# The interface between a minibinder and a DUF4406 domain-containing protein

The starting design was a helical minibinder of 83 residues that lay against helices and neighbouring loops of its target, a DUF4406 domain-containing protein. All structures and binding outcomes described here were predicted computationally, not measured.

Target sequence: MATVKHNCTYVSGPMSGLEDFNHPAFNAKAAELRAAGEEVINPAEFDAEIGPDQSWDTYLRRDLILLAQHCNKIVLLPGWQSSIGARLELHVAEQLGMTVVYPTGETVHHRPAGAVKLAQHREVFA

Starting design: SKIEKEYKKILEELENAKTTKEAIKVAVKMNDFLIENGLPLSRDTLAPFTVKLVEVAPSLEELEESFDILFATFKELIDASNQ

Co-folded model of the target and the binder:
Amino acid sequence: MATVKHNCTYVSGPMSGLEDFNHPAFNAKAAELRAAGEEVINPAEFDAEIGPDQSWDTYLRRDLILLAQHCNKIVLLPGWQSSIGARLELHVAEQLGMTVVYPTGETVHHRPAGAVKLAQHREVFA
Amino acid sequence: SKIEKEYKKILEELENAKTTKEAIKVAVKMNDFLIENGLPLSRDTLAPFTVKLVEVAPSLEELEESFDILFATFKELIDASNQ
């Protein structure tokens, strides 16, 4: 069944300009979340490339699509405010109704836009 | 139903969009359609528009601008869904 489930947690934060592209911080957060039982999308696991000539197309397009299609929660790493990619990911997550966890632990909950209303309109689309 | 057929037709128009401008034009059409028929905006509807913009935007700057326009287009319906 190709039903898209929004059950993943996305790890978002700065990479460029940081030591090891900040992958240790991404990987540590992903491990913590998985140990807590969450299904995690961690972009650092997909980014095997290291180099100065990376376009936004190499990483950000893939990551935004994965976020929009699979996630119900975004977890922000420290420094996210200085990252254009992380700010864009957060904006999309907010508009799609995801739960947001800030580096302080503050959690903002949204209901997914269609979860309740899809049930109300199921017969219209059947 | 007529409503379901029109909804699917609008999503097909979105799938055929090749530029951010074309995708936004379809978003306006979808927003008008949902409002005219008293239908809510679902994530299953909004996410394909966000994905299409990612697919067709030629630059990060255009993508950012297009997201702002997209979310402004659906603003009333998004706000209703988040309350």

On binder helix 3, R43 rested against target H6 and L96 and hydrogen-bonded to the backbone of target L67, A68 and C71. Binder L46, V51 and V54 covered a hydrophobic stretch comprising target L96, I65 and L64, while the backbones of V54 and A57 hydrogen-bonded to target R61. Helix 4 placed L60 against target W56, E64 against target L88, F67 against target L88 and V92, and F71 against target H91 and Q95. Peripherally, binder Y7, P40 and S81 met target F125, K117 and A113, respectively.

Each round changed the running best and was compared with it.

## Helix 4 and the periphery

In round 1, our calculations indicated that L60A+F67L disfavored complex formation, and the starting design was kept. Binder A60 still reached target W56, but L67 lost target V92, V51 lost target I65, and E64 lost target L88. Shrinking both hydrophobic side chains may have loosened the fit.

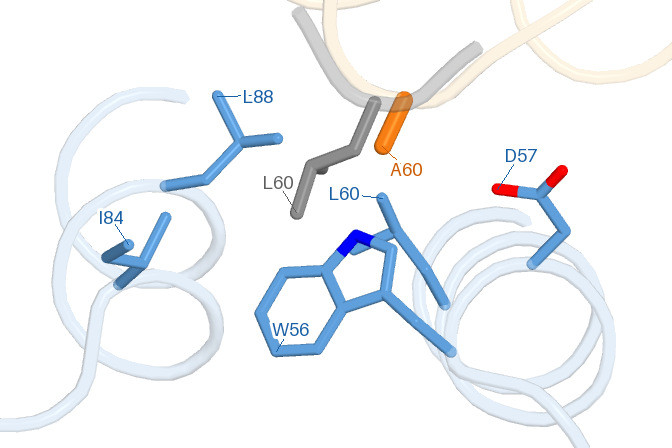
L60A near target W56 and L88, with the old side chain gray, the new one orange and target residues blue. Dashes in these pictures mark polar contacts in a single prediction; the text follows the consensus of the predictions, so the two can differ.

Round 2's variant, Y7H+F67L, was predicted to be affinity-enhancing and became the running best. Binder H7 gave up target F125 and L67 only grazed target L88 and V92, while D68 gained a hydrogen bond to target H91. Neither change was isolated, but the result made L60A the likelier liability in round 1.

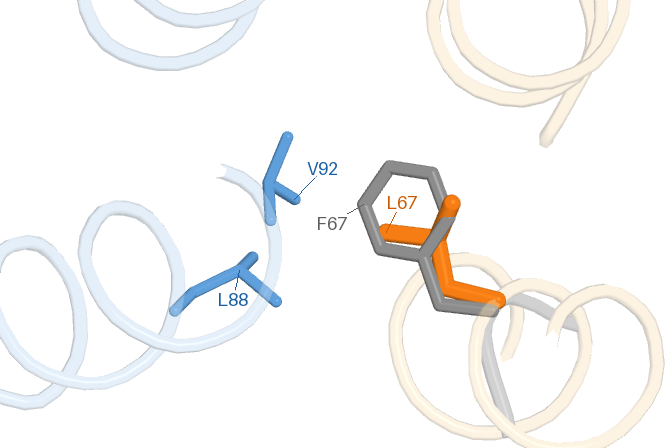
F67L beside target L88 and V92, with the old binder laid onto the new pose.

Round 3's D79M+N82I could be thought of as neutral for predicted binding and was not retained. Binder position 79 still lacked a stable partner and I82 merely brushed target R111, so the added hydrophobic surface apparently found little to cover.

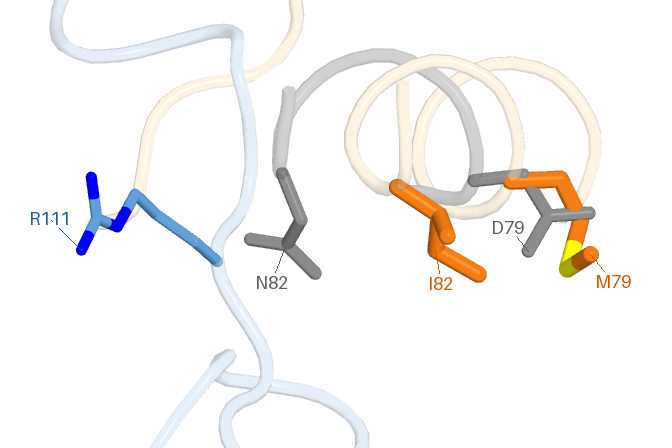
N82I and D79M with target R111, the old binder laid onto the new pose.

## Helix 3, its flanking loops and the middle of helix 4

Calculations in round 4 indicated that R43Q+I78R was neutral toward complex formation, leaving the running best unchanged. In a shifted pose, binder Q43 preserved the hydrogen bonds to the backbone of target A68 and C71 and also bonded to target H6, while R78 reached target A113. Hydrogen bonding may therefore have mattered more than charge at position 43.

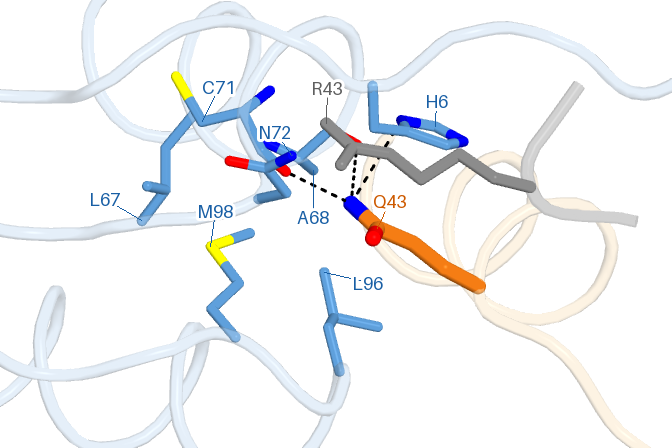
R43Q among target H6, A68, C71 and L96.

The round 5 variant, A57Q+P58L+F71I, was modelled as strongly affinity-lowering and was discarded. The binder loop still hydrogen-bonded to target R61, but the pose moved, and I71 kept target Q95 while losing H91 and V92. Removing either the broad aromatic ring or the loop-stiffening proline could have been responsible.

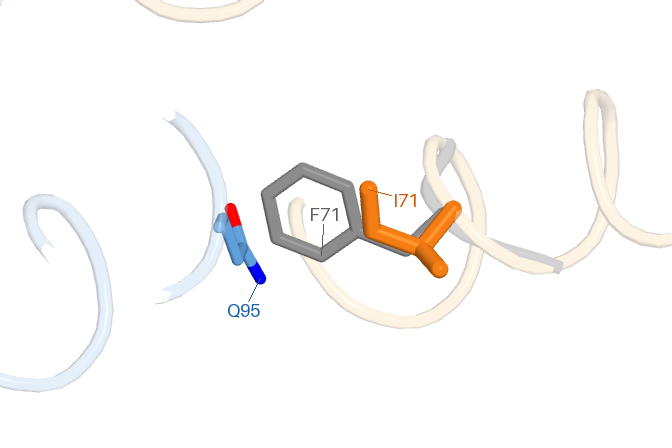
F71I beside target Q95, with the old binder laid onto the new pose.

In round 6, A47V+E64F+F71R amounted to a predicted downgrade and was set aside. Binder V47 settled against target A68, Q69 and L96, and F64 against target I84 and L88, but R71 only skimmed target Q95. The extra hydrophobic contact seemingly failed to compensate for the ring lost at position 71.

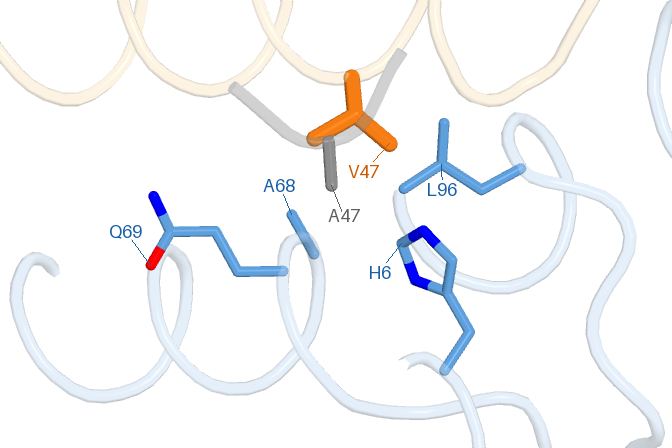
A47V near target A68, Q69 and L96.

For round 7, calculations indicated that L39M+A57L+P58L strongly disfavored complex formation, and it was dropped. No reliable pose emerged, so contacts could not explain the result. As in round 5, the binder loop beside target R61 had been altered, suggesting that its shape mattered.

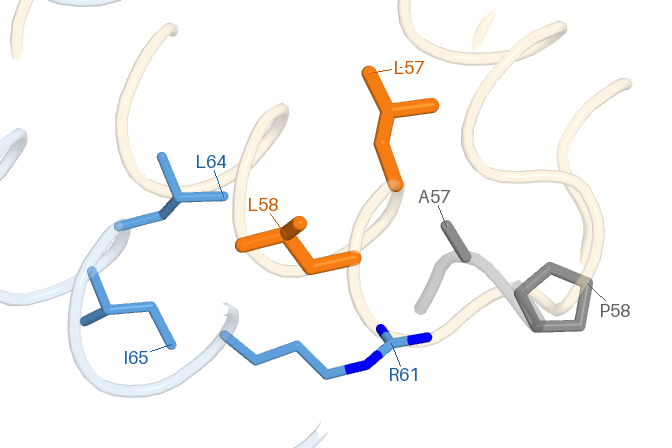
P58L and A57L near target R61, L64 and I65, with the variant laid onto the earlier design's pose.

Variant P48A+T50I+S81A, in round 8, was predicted to enhance affinity and became the running best. Where binder T50 had made only glancing contact, I50 nestled against target V92 and L96, a nonpolar patch suited to a larger side chain without a hydroxyl. Binder A81 met target A113, whereas A48 had no lasting partner. Binder D44 also gained a hydrogen bond to target H6, and A47 closed onto target A68. Individual contributions could not be separated in this round.

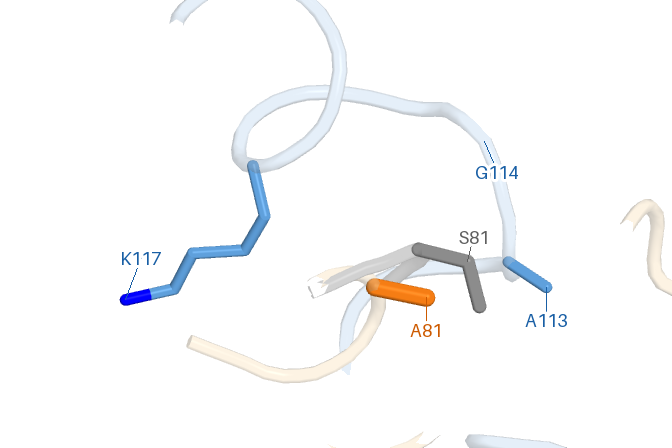
S81A near target A113, G114 and K117, with the old binder laid onto the new pose.

## The helix 3–helix 4 turn and the length of helix 4

Round 9's E55Q+L60G+I69E represented a downgrade to modelled binding and was not kept. Binder G60, lacking a side chain, lost target W56, and E64 left target L88; Q55 and E69 had no stable contacts. Together with round 1, this suggested a need for hydrophobic bulk at binder position 60.

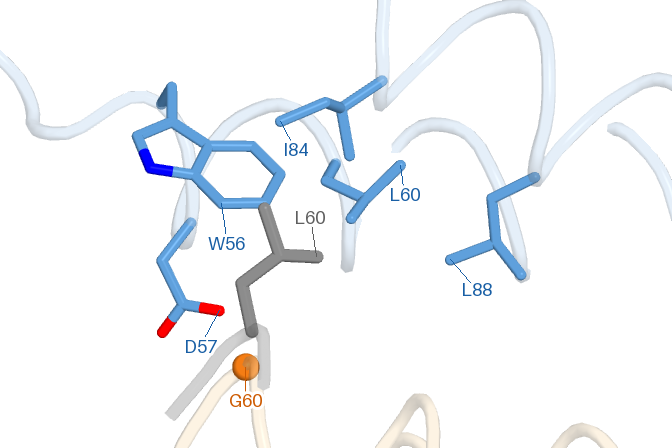
L60G near target W56, D57 and L88.

In round 10, V54I+D68G+Q83S was calculated to be neutral toward complex formation and was not adopted. Binder I54 reproduced valine's contacts with target R61, L64 and I65, and S83 remained marginal. Binder G68 lost the hydrogen bond to target H91, which thus appeared dispensable.

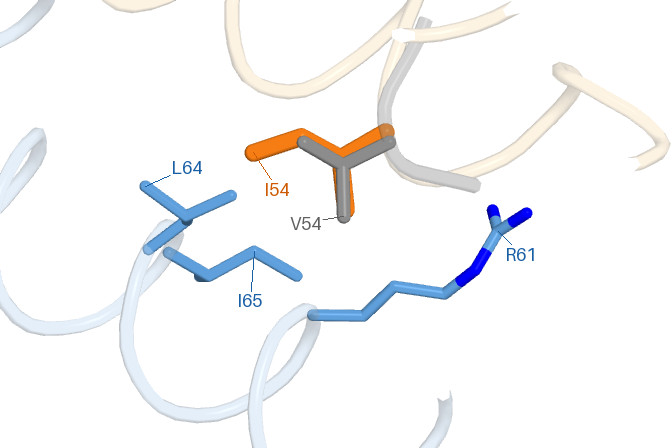
V54I against target R61, L64 and I65.

The variant of round 11, V54I+F71M+A80R, was predicted to lower affinity sharply and was rejected. Binder I54 again held its contacts and R80 only brushed target V116, but M71 lost target H91 and V92. Since V54I had seemed tolerated, a plausible inference was that flexible methionine could not replace a flat ring.

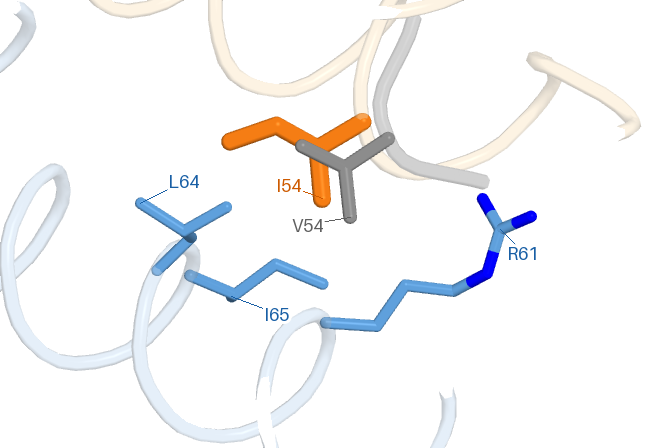
V54I with target R61, L64 and I65.

Round 12's L39I+N82M counted as neutral for predicted binding, so the running best stood. Binder I39 remained unengaged, while M82 lay against target G97 and H110. Closer contact at this edge apparently added little.

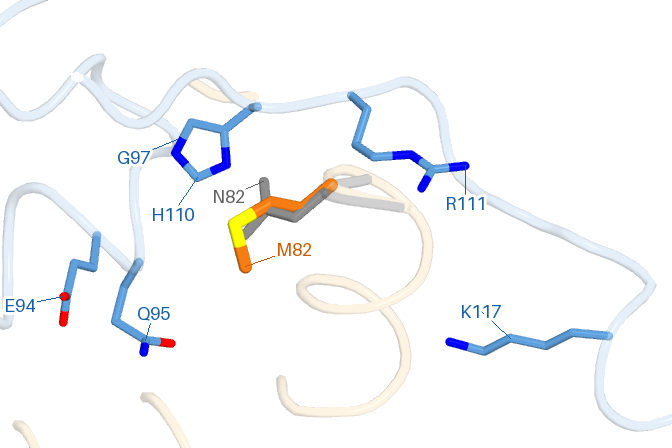
N82M near target G97, H110 and R111.

Our round 13 calculations indicated that E64A+L67E strongly disfavored complex formation, and it was discarded. Binder A64 lost target L88, and in a displaced pose E67 formed a backbone hydrogen bond with target H121. A carboxylate probably suited the nonpolar target L88 and V92 poorly, although shortening E64 may also have contributed.

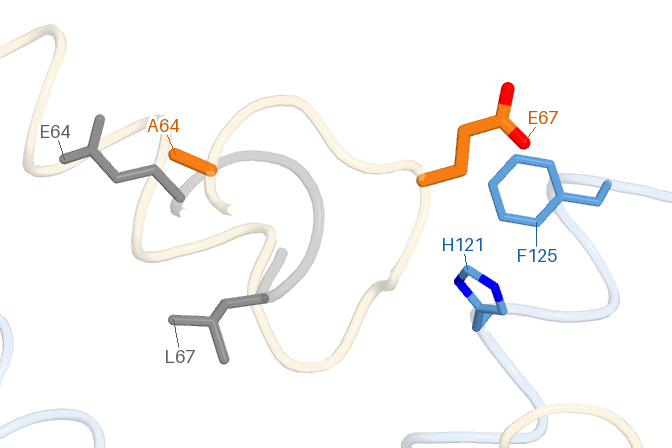
L67E and E64A with target H121 and F125, the old binder laid onto the new pose.

## The target's A113 loop and the helical face

In round 14, H7Y+A81S was modelled as affinity-preserving and was not carried forward. The restored binder Y7 found no stable partner, and S81 made a main-chain hydrogen bond with target A113. Binder E64 and D68 lost target L88 and H91 without evident cost. These reversions pointed tentatively to F67L in round 2, and T50I or P48A in round 8, as the useful changes.

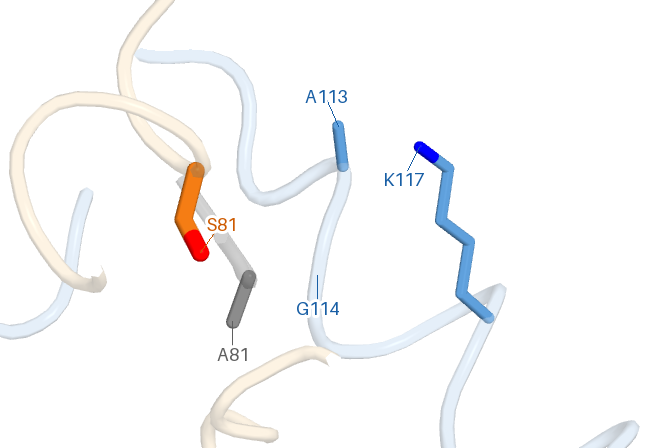
A81S beside target A113, G114 and K117.

Round 15's S42A+E55F+I78N could be regarded as neutral for computed binding and was not retained. Binder A42 grazed target A113 and G114, F55 leaned on target I65, and N78 replaced packing against target Q95 with hydrogen bonding. The contacts did not explain why no gain followed.

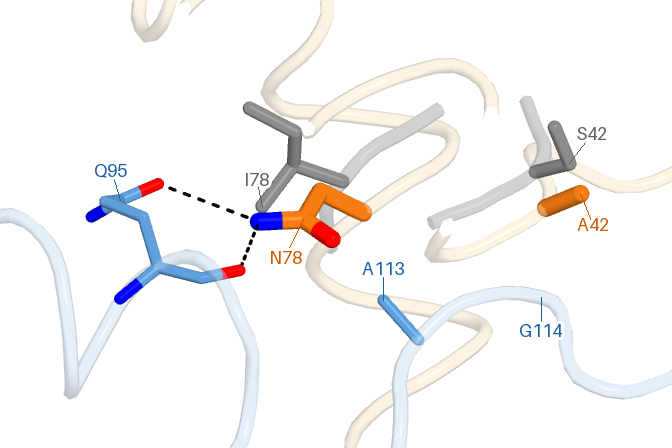
I78N and S42A with target Q95, A113 and G114.

Calculations for round 16 indicated that R43I+F71H strongly disfavored complex formation, and it was dropped. The pose shifted, and binder I43, whose side chain cannot donate hydrogen bonds, lost those to target A68 and C71, although its backbone bonded to target A113. The smaller, more polar binder H71 lost target H91 and V92. Either loss could have accounted for the decline.

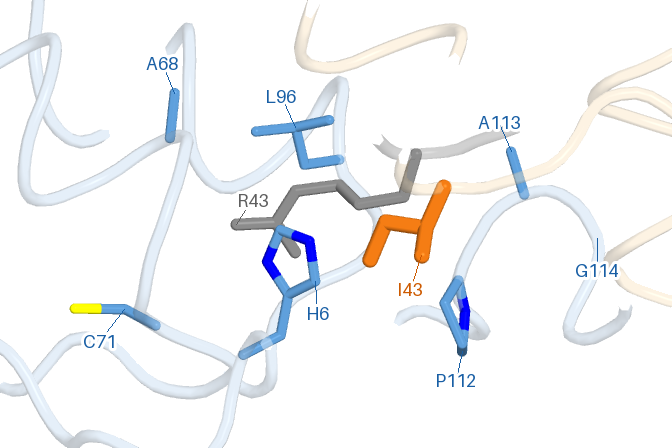
R43I among target H6, A68, C71 and A113.

Variant V54R+F71R, in round 17, was predicted to be strongly affinity-lowering and was rejected. It could not be placed reliably, leaving no contacts to interpret. Long, charged side chains presumably fitted poorly where valine had covered target L64 and I65 and phenylalanine had covered target V92.

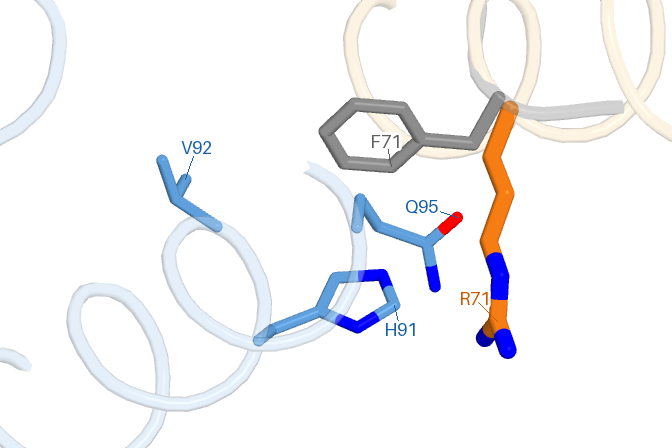
F71R near target H91, V92 and Q95, with the variant laid onto the earlier design's pose.

Round 18's P58L+E64D was a large downgrade to predicted binding and was set aside. The shorter binder D64 scarcely reached target L88, and L58 brushed target W56 where proline had brushed target R61. Every variant containing P58L had fared much worse, consistent with a structural role for the proline, though it was never changed alone.

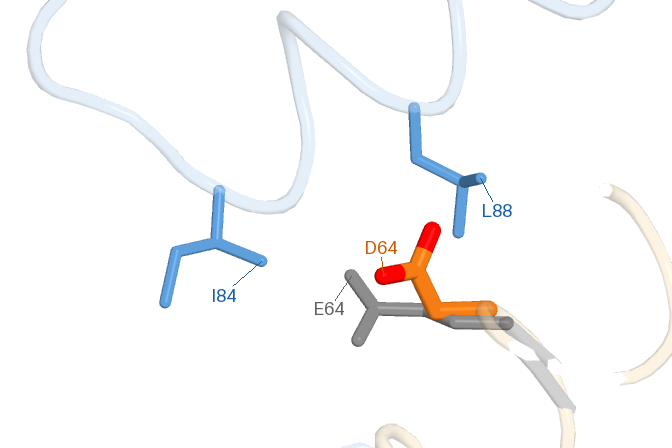
E64D beside target I84 and L88.

In round 19, calculations indicated that I3F+L41R disfavored complex formation, and the running best was kept. Binder F3 had no stable partner, and R41 only skirted target P112, A113 and G114. The pose moved, but these faint contacts offered no clear explanation.

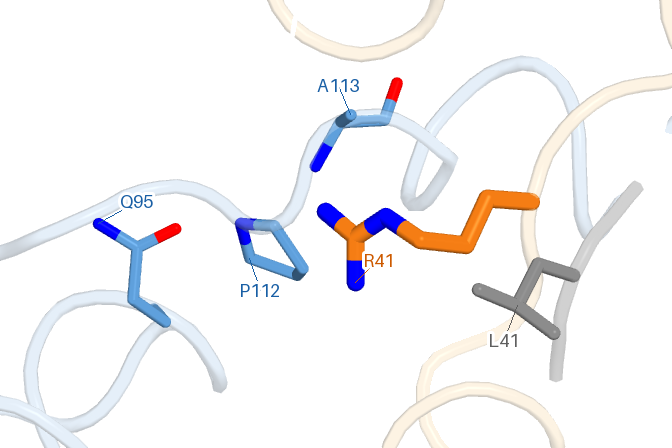
L41R near target Q95, P112 and A113.

## The interface as a whole

The overall best design came from round 8 and carried Y7H+P48A+T50I+F67L+S81A. It was predicted to bind far better than the starting design, with a confidently modelled interface.

Final design: SKIEKEHKKILEELENAKTTKEAIKVAVKMNDFLIENGLPLSRDTLAAFIVKLVEVAPSLEELEESLDILFATFKELIDAANQ

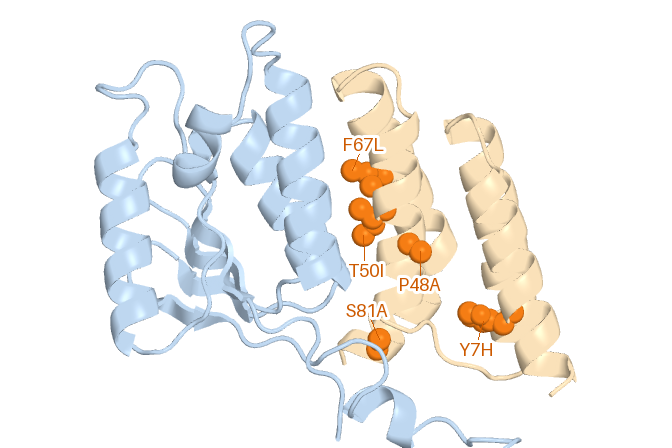
The final complex, with the target pale blue, the binder pale orange and side chains differing from the start as orange spheres.

The predictions favored a binder whose helix 3 presented nonpolar side chains (L46, A47, I50, V51 and V54) to target L64, I65, A68, V92 and L96. They also favored a hydrogen-bond donor, arginine or glutamine, at position 43, facing the backbone of target A68 and C71. On helix 4, the preferred residues were L60 against target W56, E64 with the length to reach target L88, leucine at position 67 and, most consistently, F71 against target H91, V92 and Q95.

Because changes were always combined, these assignments remained inferences. The predictions argued against replacing binder F71 or P58, shrinking L60 or E64, and introducing charge at positions 54 or 67, while added contact at binder positions 55, 78 and 82 brought no evident benefit.